# Mutating a minibinder against a Streptomyces lipoprotein

The starting design is a helical minibinder of 90 residues that lays its third and fourth helices against strands and loops of a Streptomyces lipoprotein.

Target sequence: MTFPAFRTYVTSLLTAGSLTAAAVSLTGCGLLGPSYDVKLEVAGPGSADIVYSFSGDNSGKTAVGQKLPWTKAQNVGFGFNEVSVNHPEPGTTCRIYVDDKLKDEQTKPDAKGYLSCYASLKR

Starting design: NIIMKMLLKELQKILEHREKNPNESLDKPIKEIEKLVKIVKKLNVDGDEDLFTISGMLEFLAEEAKETGDNKRFIFELSRIVRMAKRVLQ

Backbone model:
Amino acid sequence: MTFPAFRTYVTSLLTAGSLTAAAVSLTGCGLLGPSYDVKLEVAGPGSADIVYSFSGDNSGKTAVGQKLPWTKAQNVGFGFNEVSVNHPEPGTTCRIYVDDKLKDEQTKPDAKGYLSCYASLKR
Amino acid sequence: NIIMKMLLKELQKILEHREKNPNESLDKPIKEIEKLVKIVKKLNVDGDEDLFTISGMLEFLAEEAKETGDNKRFIFELSRIVRMAKRVLQ
């Protein structure tokens, strides 16, 4: 691999967001605005494949075969936070908390079978 | 929120067509999404944060689709963006 681009003279092209050294850039708007403690929760029987994203994520992530109850928490800036399960077992519930306050809770999937919870964080 | 309603309507058309025609090339829906992003950015003169965020997700979707050609991933993410746009309008 030719990483001369990662030396000093390539740093001019280095956005704060490149690669693993740019894990700092994954904080999204943390330096430019308020931060929130977001918790995503899926409760119910058995296990589920869980789709989720936090503010600052460009696309959804999948956690396969997760035992319920499942939680994931992150301190984030403004943006969309989402957790969903496709065709969940009966009794499955999703929740999103922002700074320990319940912002969304859903128990009924939509017409296409998605159980989704959502919280938009804006200034 | 007329801009978000227009965007949602157009994204739904793209998604529905793609679901019915899964074997077509991704070239057309990618170009349609790129055009919508340009339009939304020009129309979003007030700096609506939801429009800004959804535009960014759509840009990433188009770039990812060009790089991978992954139809299942494209439909998966576009469907998720449509659901979020619907929630914004509630």

Helix 3 lies over target Phe80 and reaches Lys122 and Arg123. Helix 4 runs across target Ser59, Glu82 and Tyr118, while helix 1 adds a salt bridge from Glu19 to target Lys112. All structures and binding effects described here are computed, not measured.

Each candidate mutates the binder and is compared with the best design so far, which changes only when a candidate ranks higher.

## T53D and V82I

What do T53D in helix 3 and V82I in helix 4 do?

Prediction: The ranking is about level. Asp53 rests against target Phe80 as threonine does, and binder position 82 makes no lasting target contact either way.

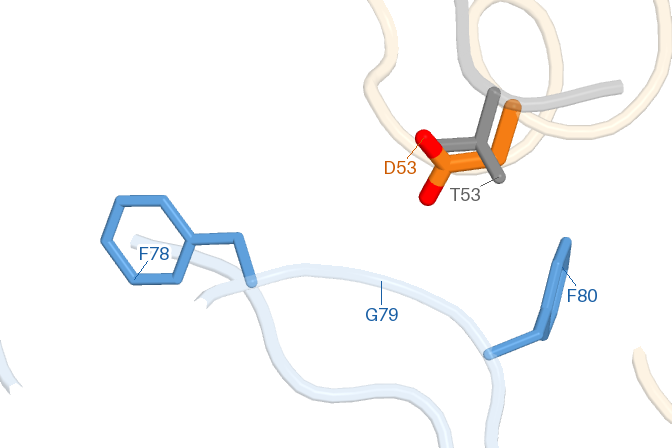
T53D beside target Phe78, Gly79 and Phe80, with the old side chain gray, the new one orange and target residues blue. In every panel, a dashed line is a polar contact in that particular model; only those that persist from model to model count as bonds in the text.

## T53V and S79G

How does T53V fare alongside S79G in helix 4?

Prediction: This candidate ranks higher and becomes the best design so far. Val53 keeps target Phe80 and adds Phe78, which binder Phe52 now also meets. Binder Asp50 fits less closely against target Lys122, and S79G removes a faint touch on target Tyr114. Exchanging a hydroxyl for a methyl plausibly suits the aromatic patch, though either mutation could contribute.

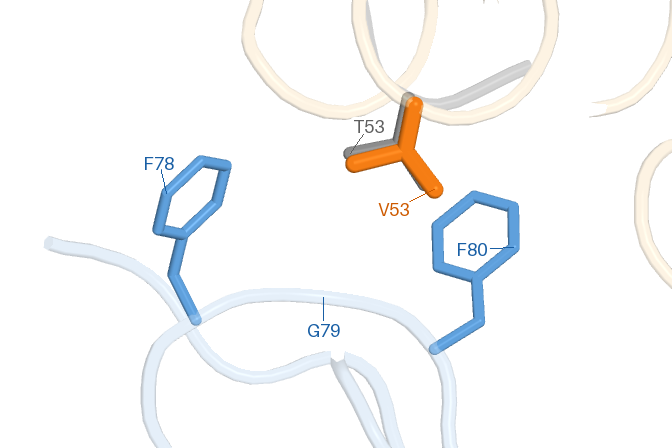
T53V beside target Phe78, Gly79 and Phe80.

## M84F and R87V

What follows from M84F and R87V in helix 4?

Prediction: The pair ranks far lower. Phe84 retains methionine's target neighbors, Phe80, Glu82 and Tyr118, but Val87 cannot make arginine's salt bridge to target Asp104. That loss is a likely cause, although nearby contacts also shift.

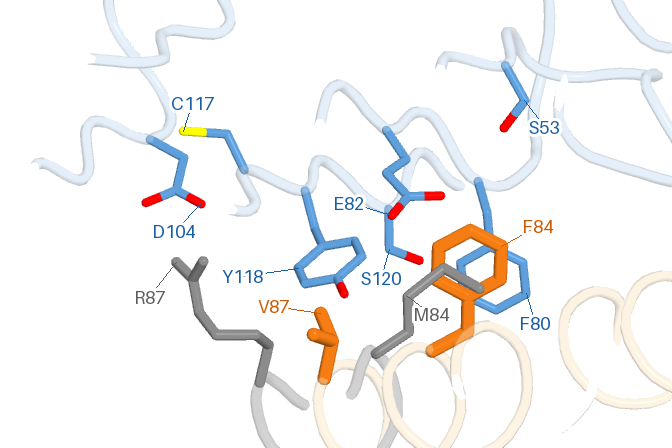
M84F and R87V near target Phe80, Glu82, Asp104 and Tyr118.

## D50T and G56T

How do D50T and G56T affect helix 3?

Prediction: They come out behind. Thr50 stays against target Phe80 but loses aspartate's hydrogen bond to Ser120 and salt bridge to Lys122. Thr56 only grazes target Asn58, probably too little to compensate.

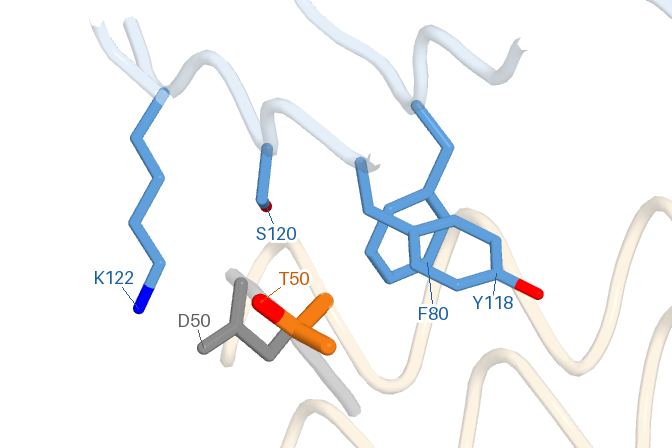
D50T near target Phe80, Ser120 and Lys122.

## R73S and R83A

What happens when R73S and R83A shorten two helix 4 arginines?

Prediction: The candidate falls far behind and cannot be placed reliably on the target. Before mutation, Arg73 hydrogen-bonds to target Ser59 and the Gly60 backbone, and Arg83 leans on target Tyr114. Either loss could matter.

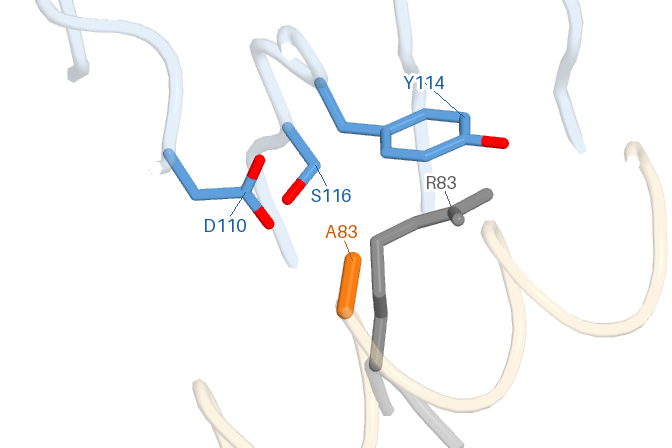
R83A near target Asp110, Tyr114 and Ser116.

## V53D

What does V53D do by itself?

Prediction: It ranks lower. Aspartate keeps target Phe80, but both it and binder Phe52 lose target Phe78. This suggests that valine's nonpolar surface helps engage that ring, which neither threonine nor aspartate reaches.

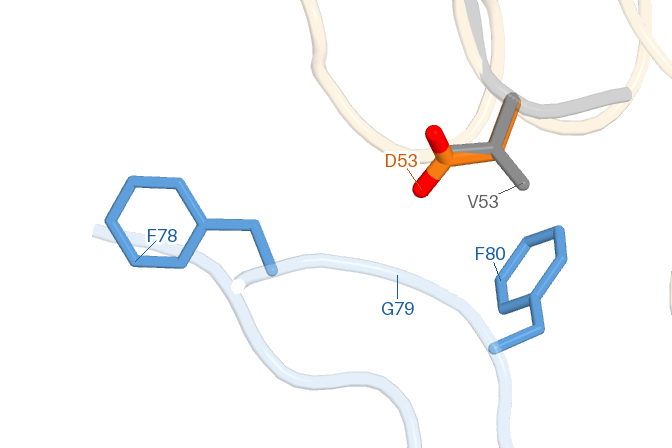
V53D beside target Phe78, Gly79 and Phe80.

## E49A

How does E49A in helix 3 fare?

Prediction: It comes out far behind. Glu49 lies along target Lys122 and holds Arg123 through a salt bridge and a backbone hydrogen bond. Alanine reaches neither, and binder Phe52 loses target Phe78, so the glutamate appears to anchor this end of the helix.

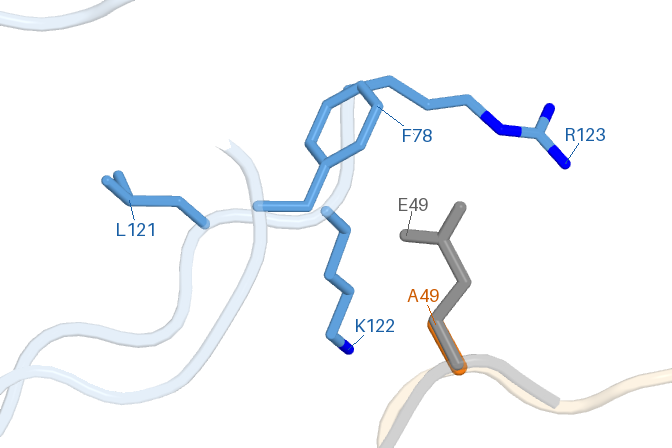
E49A near target Phe78, Lys122 and Arg123.

## R73E and R87K

What is the effect of R73E with R87K?

Prediction: Together they are predicted to be very harmful. Glu73 gives up the hydrogen bonds to target Ser59 and Gly60. Lys87 stays on target Tyr118 but trades the Asp104 salt bridge for a hydrogen bond to the Ser116 backbone. Keeping a charge need not keep its partner.

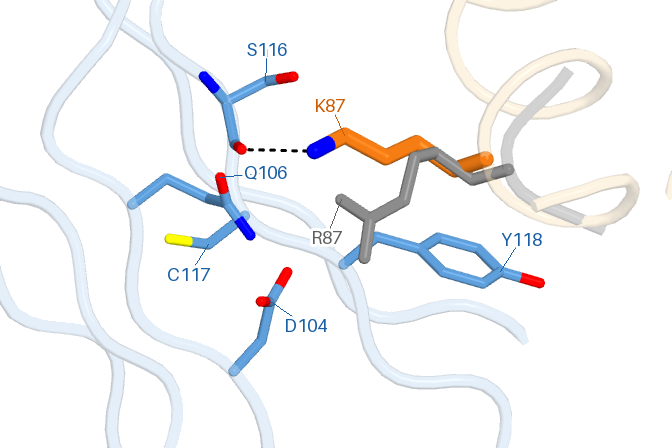
R87K near target Asp104, Ser116 and Tyr118.

## A65M

Does A65M in helix 3 change anything?

Prediction: It ranks lower. Neither side chain holds a target contact, though binder Phe60 slips away from target Ser59. The effect may be indirect, and the contacts do not settle it.

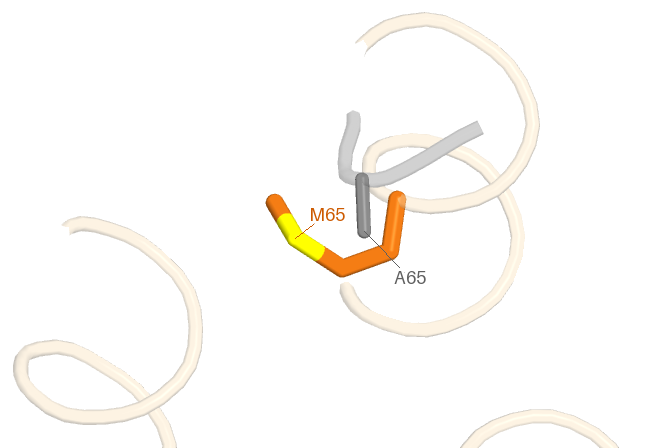
A65M, with no target residue close enough to draw.

## R87I

What does R87I do alone?

Prediction: The design ranks far lower. Isoleucine still meets target Tyr118 but offers Asp104 no charge. Valine, lysine and isoleucine all keep the ring and lose the salt bridge, which points to arginine's pairing with Asp104 as the important feature.

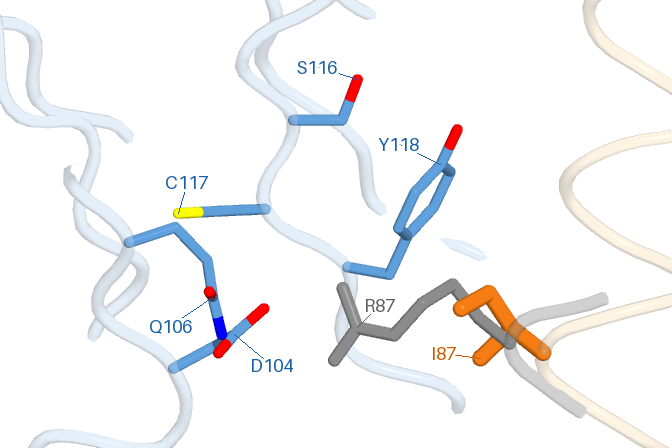
R87I near target Asp104 and Tyr118.

## F52M

How does F52M in helix 3 compare?

Prediction: Methionine comes out behind. Phe52 sits against target Phe78, whereas Met52 merely brushes target Arg123. A rigid ring probably fits this aromatic neighbor better than a flexible chain.

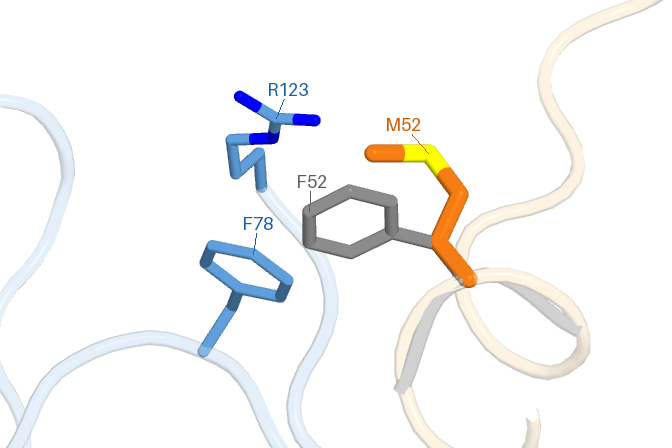
F52M near target Phe78 and Arg123.

## D50Y and F76Y

What comes of D50Y in helix 3 with F76Y in helix 4?

Prediction: The candidate ranks far lower. Tyr50 touches target Phe80, Ser120 and Lys122 without aspartate's hydrogen bond or salt bridge. Tyr76 keeps target Val51 and adds Tyr114. Extra contact apparently cannot replace the polar pairings, though the two effects are not separated.

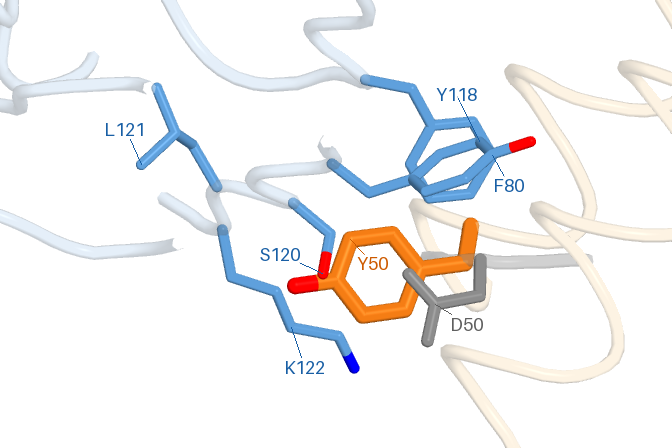
D50Y near target Phe80, Ser120 and Lys122.

## D50N and F60H

How do D50N and F60H fare in helix 3?

Prediction: They are predicted to be harmful. Asn50 preserves the hydrogen bond to target Ser120 but, being neutral, loses the Lys122 salt bridge. His60 keeps target Asn58 and loses Ser59. Every replacement of Asp50 so far removes its charge, suggesting that it matters, but each comes with another mutation.

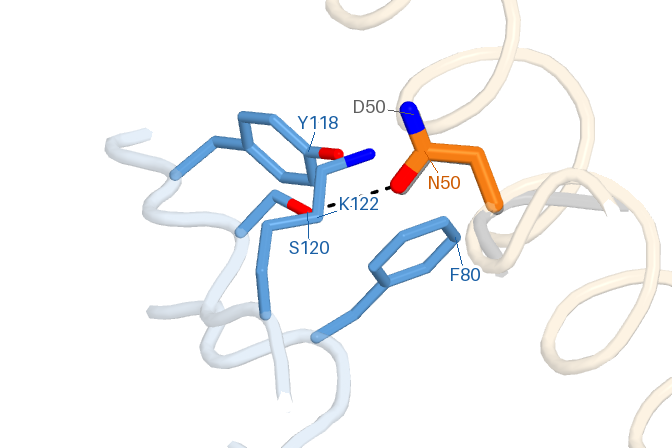
D50N near target Phe80, Ser120 and Lys122.

## R80Y and M84W

What do R80Y and M84W do in helix 4?

Prediction: The pair comes out far behind, with its position on the target uncertain. Binder Arg80 normally hydrogen-bonds to target Ser53 and forms a salt bridge with Glu82. Tyrosine lacks the charge, and tryptophan may crowd the space Met84 fills.

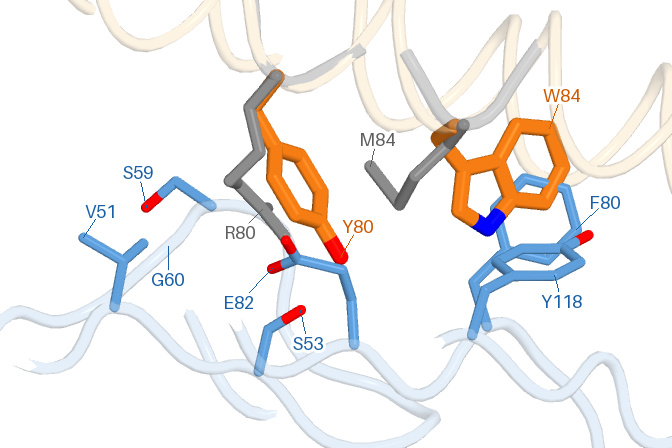
R80Y and M84W laid onto the earlier design's pose, near target Ser53, Phe80, Glu82 and Tyr118.

## V53G and R80L

What results from V53G with R80L?

Prediction: The ranking drops sharply, and no dependable binding arrangement emerges. Glycine removes the side chain covering target Phe78 and Phe80 and may loosen the helix. Leucine cannot reproduce arginine's bonds to target Ser53 and Glu82.

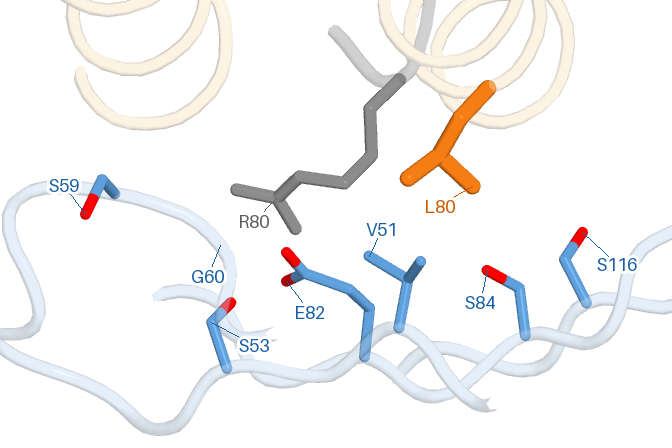
R80L near target Ser53, Gly60 and Glu82.

## M57L

How does M57L in helix 3 compare?

Prediction: Leucine ranks higher and joins T53V and S79G in the best design so far. It keeps methionine's contact with target Phe80 and adds Asn58. Its branched shape plausibly fills the space between them more snugly.

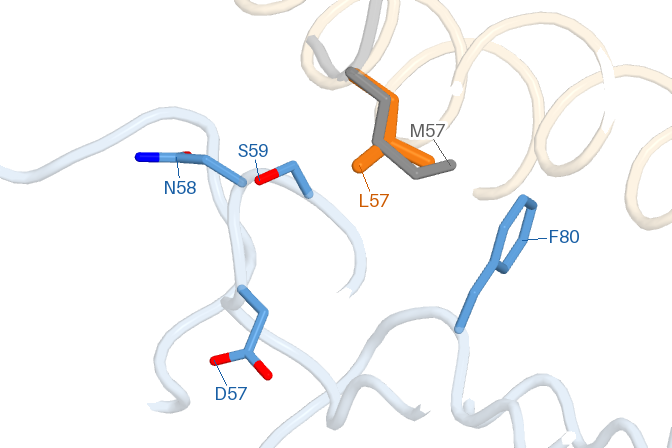
M57L near target Asn58 and Phe80.

## E49H

What does E49H do?

Prediction: It ranks far lower. Histidine touches target Lys122 but loses the bonds to Arg123. Binder Phe52 and Val53 both leave target Phe78, and Val53 also leaves Gly79. As with alanine, losing the acidic anchor seems to unsettle the neighboring nonpolar contacts.

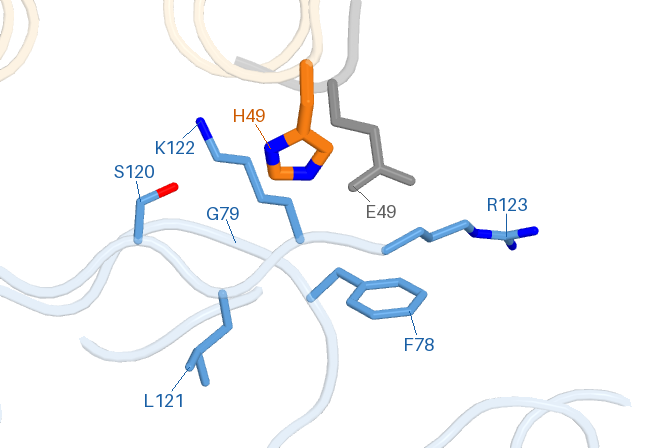
E49H near target Phe78, Lys122 and Arg123.

## F60L and R80A

How does F60L fare with R80A?

Prediction: This candidate falls far behind, and its placement is unreliable. F60L replaces the ring against target Asn58 and Ser59, while R80A removes the partner of target Ser53 and Glu82. Every candidate lacking binder Arg80 is hard to place, implicating that residue, although it is never mutated alone.

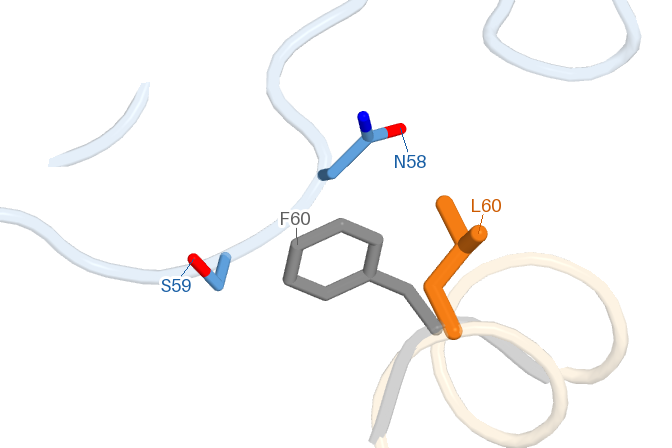
F60L laid onto the earlier design's pose, near target Asn58 and Ser59.

## What this target wants from a binder

The best design overall carries T53V, M57L and S79G. It ranks far higher than the start, and its interface is predicted with confidence.

Final design: NIIMKMLLKELQKILEHREKNPNESLDKPIKEIEKLVKIVKKLNVDGDEDLFVISGLLEFLAEEAKETGDNKRFIFELGRIVRMAKRVLQ

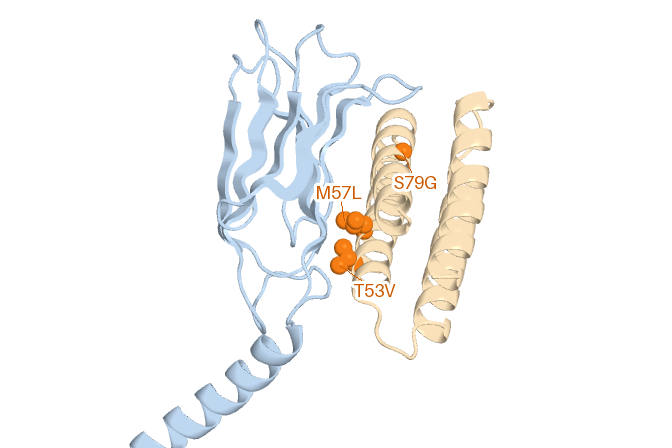
The final complex, with the target pale blue, the binder pale orange and side chains that differ from the start as orange spheres.

The predictions favor nonpolar cover for target Phe78 and Phe80: an aromatic ring at binder position 52, valine at 53 and leucine at 57. Binder Ile54, Met84 and Val88 also surround target Phe80, though none is tested alone.

Around that patch, they favor matched charges. The clearest cases are binder Glu49 with target Arg123 and binder Arg87 with target Asp104. Paired mutations also support an acid at binder position 50 for target Ser120 and Lys122, arginine at 80 for target Ser53 and Glu82, and arginine at 73 for the target's Ser59 and Gly60.

The predictions argue against trading these charged anchors for small, greasy or aromatic side chains, even when the replacement touches the same neighbors. They also disfavor aspartate in place of binder Val53, and methionine at binder positions 52 or 65.